# Mutating a nanobody against a transport-associated OB domain

A phenylalanine near the end of the chain is the landmark of this binding site, presenting an aromatic ring from a β-strand. It belongs to the target, a transport-associated OB type 2 domain-containing protein from Hyphomicrobiales, shown here as what may be a single domain.

Target sequence: MVAIIRPERLRISTPGAPRSTDADQRQSVIGTVADTVYAGPLRKYHVQAGTRMLTVREHVASGQQVYSPGDQVRVDWLRSDVRFVTL

Starting nanobody: QVQLQESGGGLVQAGDSLRLSCAASGRTISDYIMGWFRQAPGKEREFVAASNDGEVTTDSVKGRFTISRNNAKNTVYLQMNSLKPEDTAVYYCVAYRFFDVIDLNNPDDADYWGQGTQVTVSS

This is the structural model for those sequences.
């Protein structure tokens, strides 16, 4: 039995950024960007949070904040986007 | 850091019901996948149930045990119905914090543990 969340469901922001209006429906962690990787129109962040690594995937768009290795970030997601599956 | 404290264990007879509570402090349980493990004498720790937006239970307790939560009281519950002698164990409340993929069955993936509460089911 595993709990999983898809990388495109994760959001990344600065730790001090205002929380969204749906914050009570969200879960979050503070982590440090370990790596930033580009794959076509996609940007992936690997974020170290405690002993765990999270993968955040977003579409590249103009005007976005872009994070670099070593940056502290908040990663958040909707609780409902976490799925329980049998492997 | 979250601290977890179980209560509600005891000695009951086969067929009885029992409700365990897990009071959390330090952090809100809405930030975690909350769950229950149990450890019978001489056995490894066994996953019982987990709750986030939905719930999941291990096959051996399916239909008998229900996990629930009250976010306002920062408390998680395990309702145990139709108890059997093989349900005798120490029951632990757990919280899973960090995930892309969490193996709910692996005790090492549960980041926070309560002290445990004993449940004994006599025949």
């Amino acid at each position: 039995m595993v709990a999983i969340i898809r990388p495109e469901r994760l959001r990344i922001s600065t730790p001090g950024a205002p929380r969204s209006t749906d914050a009570d429906q969200r879960q979050s962690v503070i982590g440090t960007v370990a790596d930033t990787v580009y794959a076509g129109p996609l940007r992936k962040y690997h974020v170290q949070a405690g002993t765990r690594m999270l993968t955040v995937r977003e579409h590249v768009a103009s005007g976005q904040q872009v994070y670099s290795p070593g940056d502290q970030v908040r990663v958040d997601w909707l609780r409902s986007d976490v799925r329980f599956v049998t492997l | 850091q979250v601290q977890l404290q179980e209560s509600g264990g005891g000695l009951v007879q086969a067929g009885d019901s029992l409700r365990l509570s897990c009071a959390a402090s330090g952090r809100t349980i809405s930030d975690y996948i909350m769950g229950w493990f149990r450890q019978a004498p001489g056995k490894e720790r066994e996953f019982v149930a987990a709750s986030n937006d939905g719930e999941v239970t291990t096959d051996s307790v399916k239909g008998r045990f229900t996990i629930s939560r009250n976010n306002a009281k920062n408390t998680v519950y395990l309702q145990m119905n139709s108890l059997k002698p093989e349900d005798t164990a120490v029951y632990y409340c757990v919280a899973y914090r960090f995930f892309d993929v969490i193996d709910l069955n692996n005790p090492d993936d549960a980041d926070y543990w309560g002290q445990g509460t004993q449940v004994t089911v006599s025949s």

Numbering runs sequentially along each chain and follows no antibody scheme. The phenylalanine is target F84. The binder's CDR1 and CDR2 loops start out around it and target Q27 and R79, while CDR3 runs alongside target M1 to I5.

All structures and binding effects here are computed predictions, not laboratory measurements. Every mutation is in the binder, and each variant is compared with the working design, the best so far, which it replaces only on a predicted gain.

## V56F/L104W

What happens when a CDR2 valine and a CDR3 leucine both become aromatic?

Result: A large predicted loss. Binder V56 and L104 both pack against target M1 and F84, and L104 also touches V2 and A3 and shares a backbone hydrogen bond with M1. The variant has no reliable pose. Crowding is plausible, but neither mutation can be blamed alone.

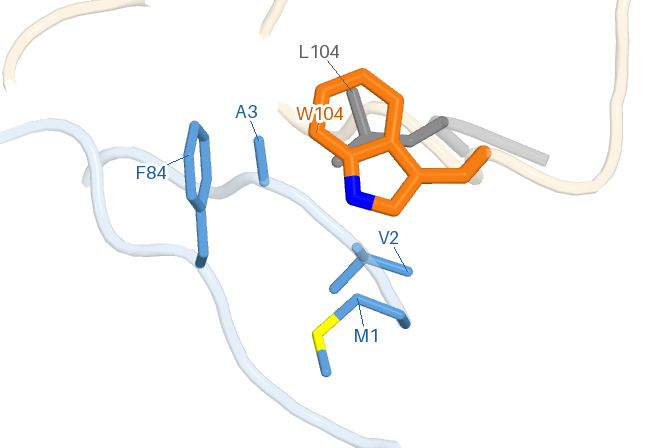
L104W beside target M1, V2, A3 and F84, with the old side chain gray, the new one orange and target residues blue. These views use one predicted model apiece and draw its polar contacts as dashes; the text goes by what most predictions agree on, which may be fewer bonds.

## F98L/D109E

How does CDR3 respond to a smaller hydrophobe and a longer acid?

Result: Predicted binding is about unchanged. Binder F98 only grazes target V29, whereas leucine packs against target I5, W77 and V82. Glutamate keeps the salt bridge of D109 to target R52. The added packing brings the pair no net benefit, and it is set aside.

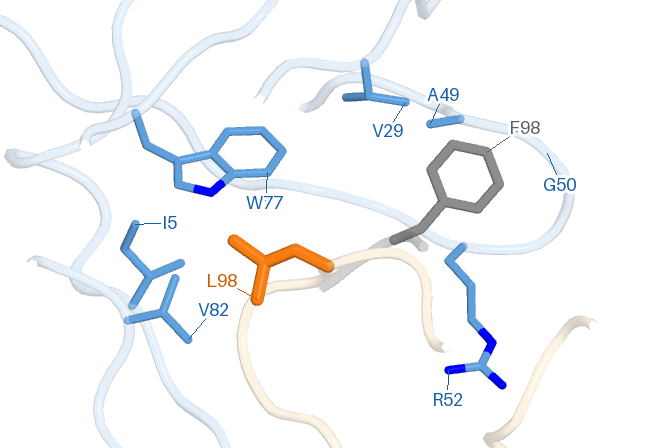
F98L with target I5, V29, A49, G50, R52, W77 and V82.

## D31H

What does histidine do in place of a CDR1 aspartate?

Result: The prediction hardly moves. Binder D31 brushes target R26 and Q27, while histidine hydrogen-bonds to the backbone of target S28. That may be offset in CDR3, where V101 loses its backbone bond to target R52 and L104 its packing on target A3.

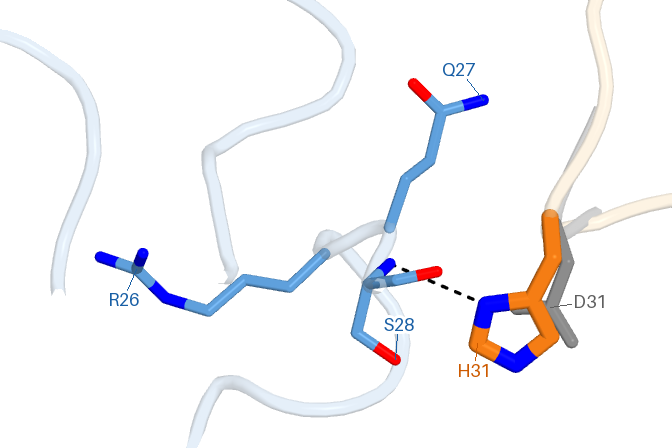
D31H near target R26, Q27 and S28.

## I102V/L104R

What follows from shortening one CDR3 side chain and charging another?

Result: The predicted loss is large. Binder I102 and L104 pair their backbones with target A3 and M1, much like neighboring β-strands, but the variant cannot be placed with confidence. Arginine seems a poor match for the nonpolar surroundings of L104, though its effect is not isolated.

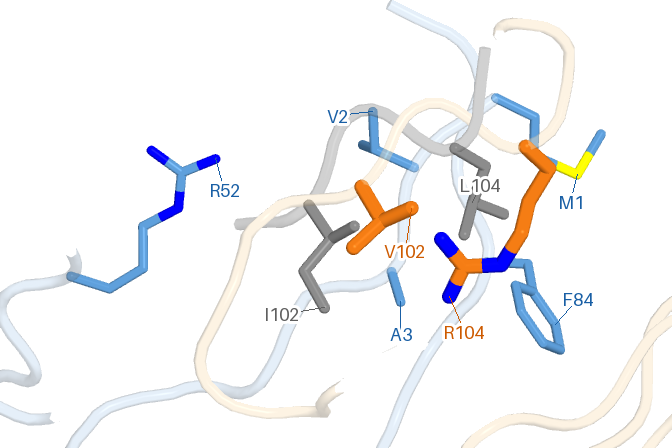
I102V/L104R with target M1, V2, A3, R52 and F84.

## N52T

How does threonine compare with asparagine in CDR2?

Result: It brings a large predicted loss. Binder N52 hydrogen-bonds to target Q27 and the backbone of R79, and packs against R79 and F84. No dependable pose emerges with threonine, whose shorter, branched side chain probably cannot reach the same partners.

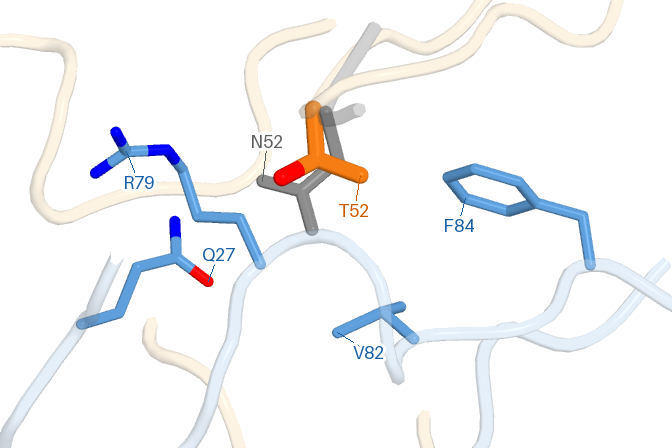
N52T among target Q27, R79, V82 and F84.

## N52E

What about glutamate at the same position?

Result: Again the predicted loss is large, and the placement uncertain. An acid might seem suited to nearby target R79, but binder N52 bonds to that residue's backbone. Glutamate is longer and lacks the amide's hydrogen-bond donor, which may matter more than charge.

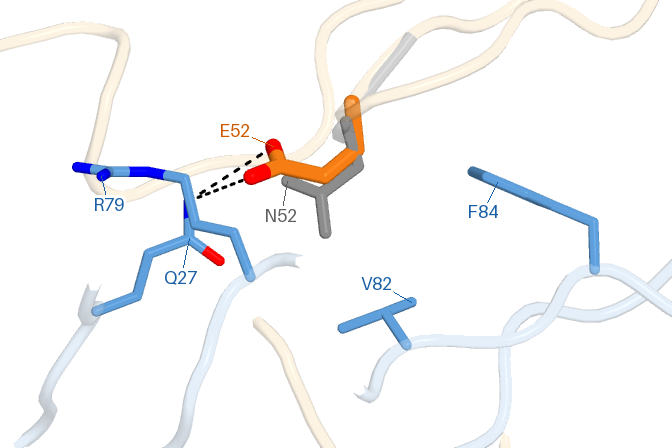
N52E among target Q27, R79, V82 and F84.

## I102F

What is the effect of an aromatic ring at position 102 of CDR3?

Result: A predicted loss. Binder I102 pairs its backbone with target A3, and the phenylalanine variant has no trustworthy pose. The ring may disturb that pairing, since β-branched isoleucine is well suited to an extended strand.

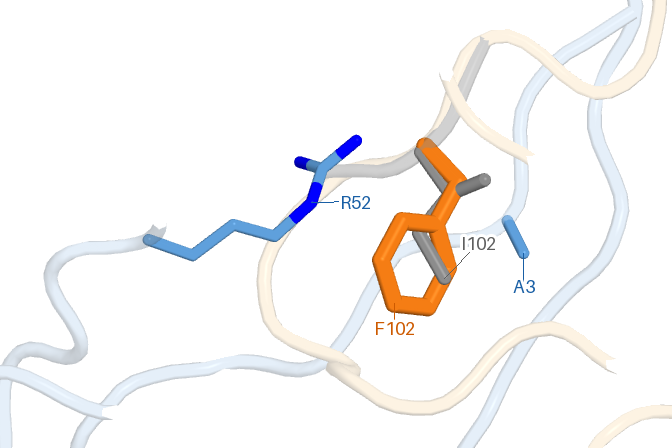
I102F next to target A3 and R52.

## D109V

How does the design fare when a CDR3 aspartate becomes valine?

Result: A predicted gain, and D109V joins the working design. The salt bridge to target R52 disappears, and valine makes no consistent contact. Elsewhere, binder F47 now packs on target M1, binder A50 on target F84 and binder I102 on target A3. The benefit therefore seems indirect, perhaps because the nanobody settles better without that tether.

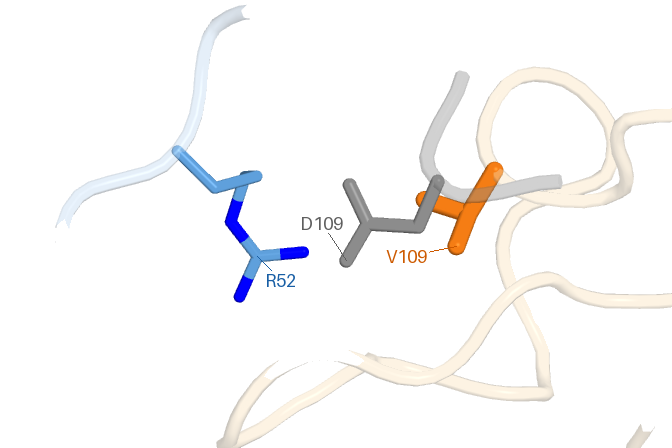
D109V near target R52.

## L104P

What does proline do at position 104 of CDR3?

Result: It gives a large predicted loss. Binder L104 packs on target M1, A3 and F84 and pairs with the M1 backbone, while the variant has no reliable pose. Proline lacks a backbone NH and restricts the chain, so it probably disrupts both pairing and packing.

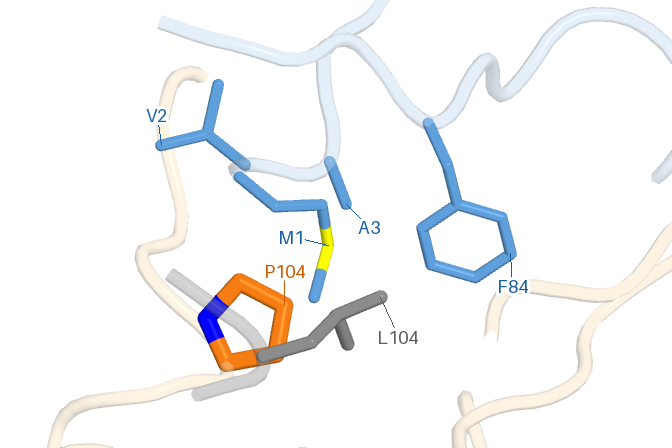
L104P beside target M1, V2, A3 and F84.

## L104Q

How does glutamine compare with that leucine?

Result: Another large predicted loss follows, with no convincing placement. Glutamine is similar in size and can keep an ordinary backbone. Its polar amide is the likely problem against the nonpolar side chains of target M1, A3 and F84.

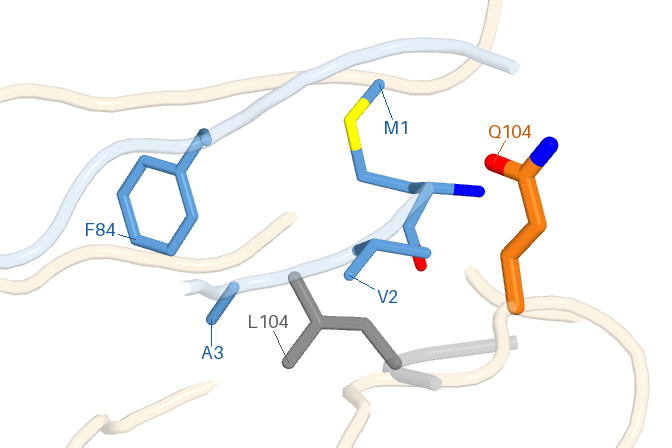
L104Q laid onto the earlier design's pose, with target M1, V2, A3 and F84.

## F99A

What happens when a CDR3 phenylalanine is cut back to alanine?

Result: The predicted gain is large, and F99A is carried forward alongside D109V. Binder F99 packs on target V29, A49, R52 and L54, of which alanine keeps only R52.

The neighbors rearrange. Binder R97 hydrogen-bonds to target T51, although it also nears the like charge of target R52. Binder F98 moves from target A3 and I4 to Q27, and binder N52 stops packing on target R79. The ring may have been holding the loop in a less favorable position despite its own contacts.

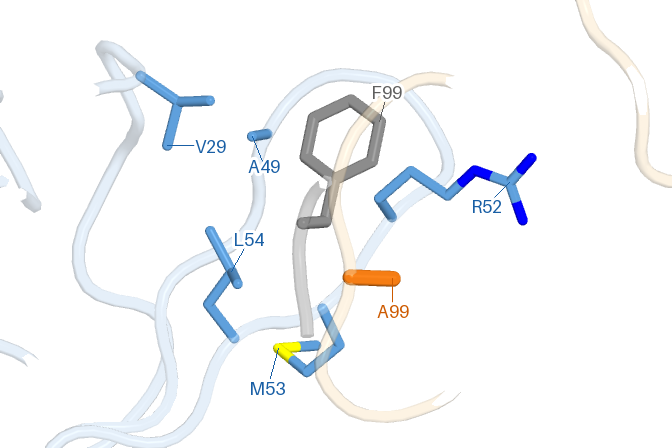
F99A with target V29, A49, R52, M53 and L54.

## N52L

How does leucine perform in place of the CDR2 asparagine?

Result: The outcome is a large predicted loss. Leucine packs on target Q27, R79 and V82 but cannot make the hydrogen bonds of binder N52 to Q27 and the R79 backbone. Binder S30, D31 and R97 gain backbone bonds, while CDR3 loses contacts with target A3, Q27 and M53. Together with threonine and glutamate, this suggests a need for both asparagine's reach and its amide.

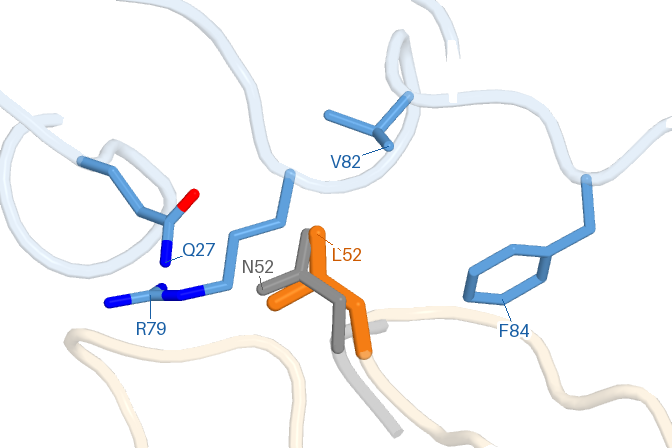
N52L among target Q27, R79, V82 and F84.

## A50L

What does enlarging a CDR2 alanine do?

Result: A large loss is predicted. Leucine packs on target F84 just as binder A50 does, but binder I33 loses its contact with the ring. New contacts from binder D31 to the target S28 backbone and binder N52 to target R79 do not compensate. Space around F84 appears tight.

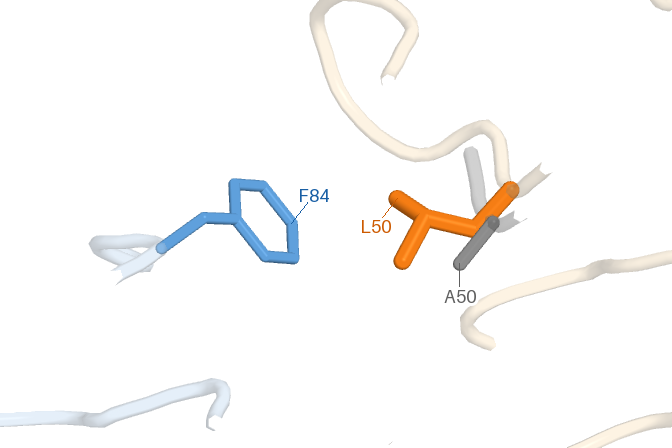
A50L against target F84.

## D100Y

What comes of exchanging aspartate for tyrosine at position 100 of CDR3?

Result: The swap causes a large predicted loss. Tyrosine adds packing on target P7 and L10 and keeps bonds to the backbones of target I5 and T55. However, it gives up the backbone pairing of binder D100 with target M53 and the bond to the T55 side chain. Binder R97, F98 and I102 also lose contacts, though F98 and D31 find others. The bulky ring probably pushes the loop out of position.

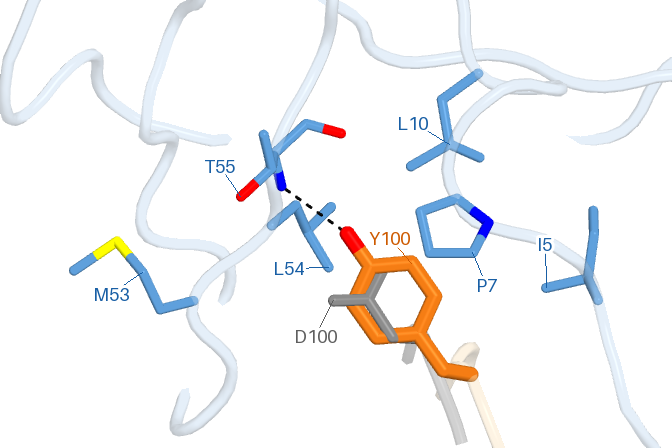
D100Y with target I5, P7, L10, M53, L54 and T55.

## V56I

What difference does one extra carbon make at position 56 of CDR2?

Result: Essentially none is predicted, so valine stays. Isoleucine packs on target M1 and F84 as binder V56 does, suggesting that either branched hydrophobe serves here.

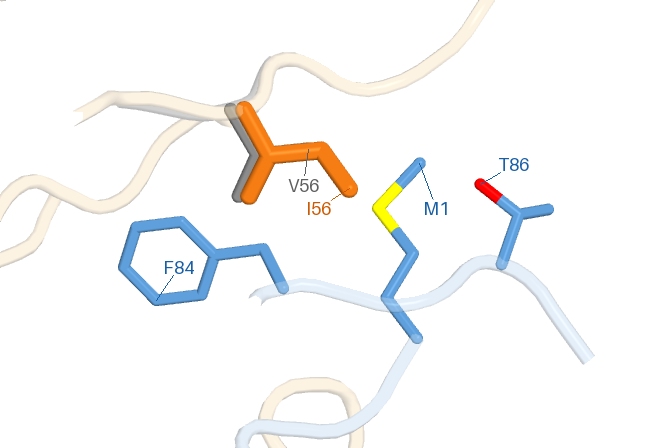
V56I near target M1, F84 and T86.

## I33V

What about one carbon fewer at position 33 of CDR1?

Result: Predicted binding holds level, and isoleucine stays. Valine still reaches target F84. Binder R97 loses its hydrogen bond to target T51 but also moves away from the like charge of target R52, changes that may cancel.

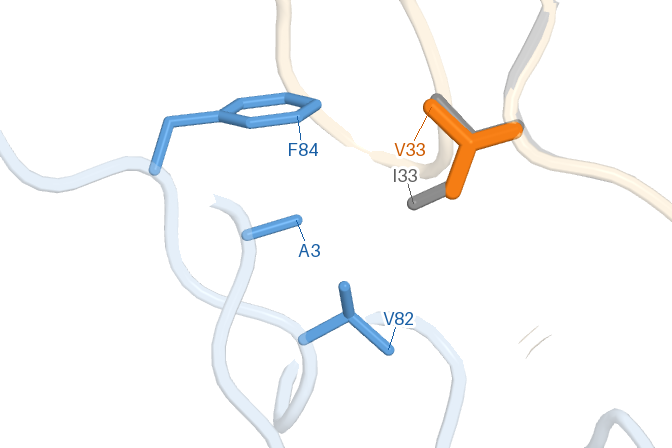
I33V near target A3, V82 and F84.

## L104Y

How does tyrosine behave at position 104 of CDR3?

Result: It produces a predicted loss, milder than with proline or glutamine. The ring preserves leucine's packing on target M1, V2, A3 and F84, but the backbone bond to M1 goes. Binder V56 also leaves target M1, and binder I102 stops packing on target A3. Tyrosine seems nonpolar enough, yet too large.

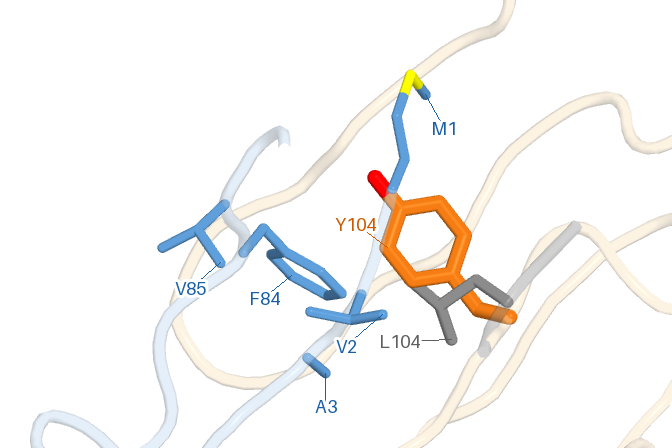
L104Y with target M1, V2, A3, F84 and V85.

## L104E

What does a negative charge do at that position?

Result: The predicted loss is large, and no reliable pose remains. Replacing leucine would put a carboxylate against target M1, V2, A3 and F84, where giving up its surrounding water is likely to be costly.

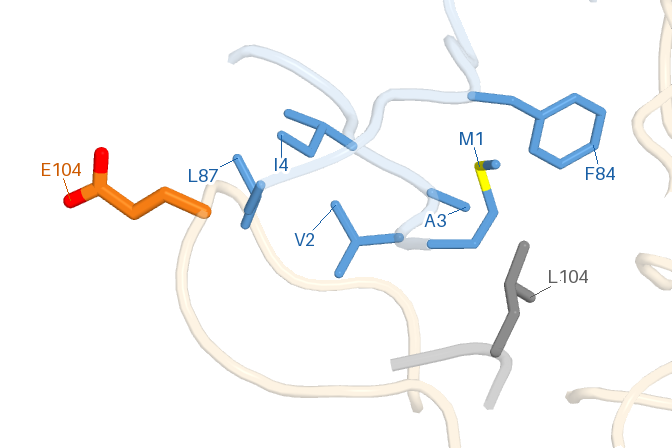
L104E laid onto the earlier design's pose, with target M1, V2, A3, I4, F84 and L87.

## E55T/D100N

What happens when acids in CDR2 and CDR3 both become neutral and polar?

Result: The pair yields a predicted gain and enters the working design. Binder position 55 only skims target F84 with either residue. Binder N100 keeps the backbone pairing with target I5 and the bond to the target T55 backbone, and its amide adds a bond to the I5 backbone. Contacts with target M53, L54 and the T55 hydroxyl lapse, while binder R97 leaves target T51 and R52. The new hydrogen-bond donor may help, but the credit cannot be divided between the mutations.

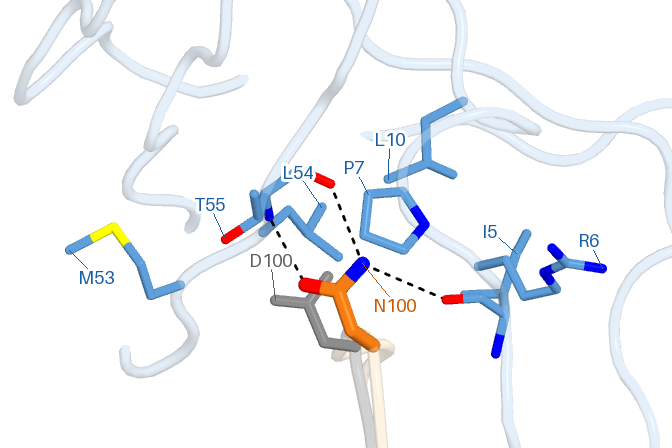
D100N with target I5, R6, P7, L10, M53, L54 and T55.

## The resulting design

The best design carries E55T/F99A/D100N/D109V. It shows a large predicted gain over the start, with a confidently modelled interface.

Final nanobody: QVQLQESGGGLVQAGDSLRLSCAASGRTISDYIMGWFRQAPGKEREFVAASNDGTVTTDSVKGRFTISRNNAKNTVYLQMNSLKPEDTAVYYCVAYRFANVIDLNNPDVADYWGQGTQVTVSS

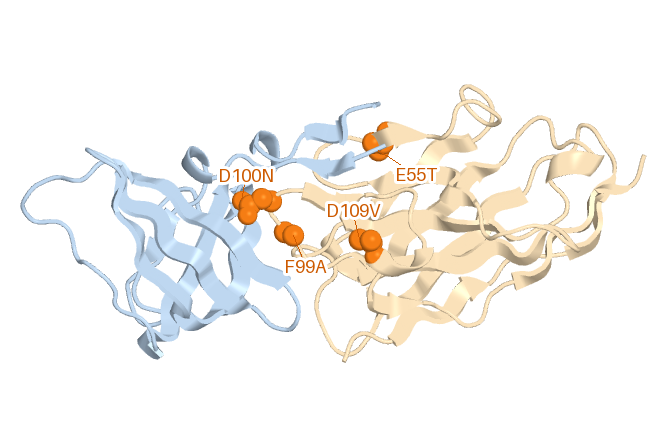
The whole final complex, with the target pale blue, the binder pale orange and side chains that differ from the start as orange spheres.

## What this target wants from a binder

The predictions favor a CDR3 whose backbone pairs with target I5, A3 and M1 through binder positions 100, 102 and 104. They prefer a compact polar residue at 100, isoleucine over phenylalanine at 102, and leucine at 104, where polar, charged, aromatic and proline replacements all fare worse.

Around target F84 they favor closely fitted nonpolar side chains: alanine at binder position 50, and valine or isoleucine at 33 and 56. Binder position 52 is best left as asparagine, hydrogen-bonded to target Q27.

The predictions also favor alanine over phenylalanine at binder position 99, and valine over an acid at 109. In the final model, target R52 bonds to the backbone of binder V109 and forms its salt bridge with binder D111. Above all, they argue against extra bulk at binder positions 50, 100, 102 and 104, and against assuming that more contacts mean a better fit.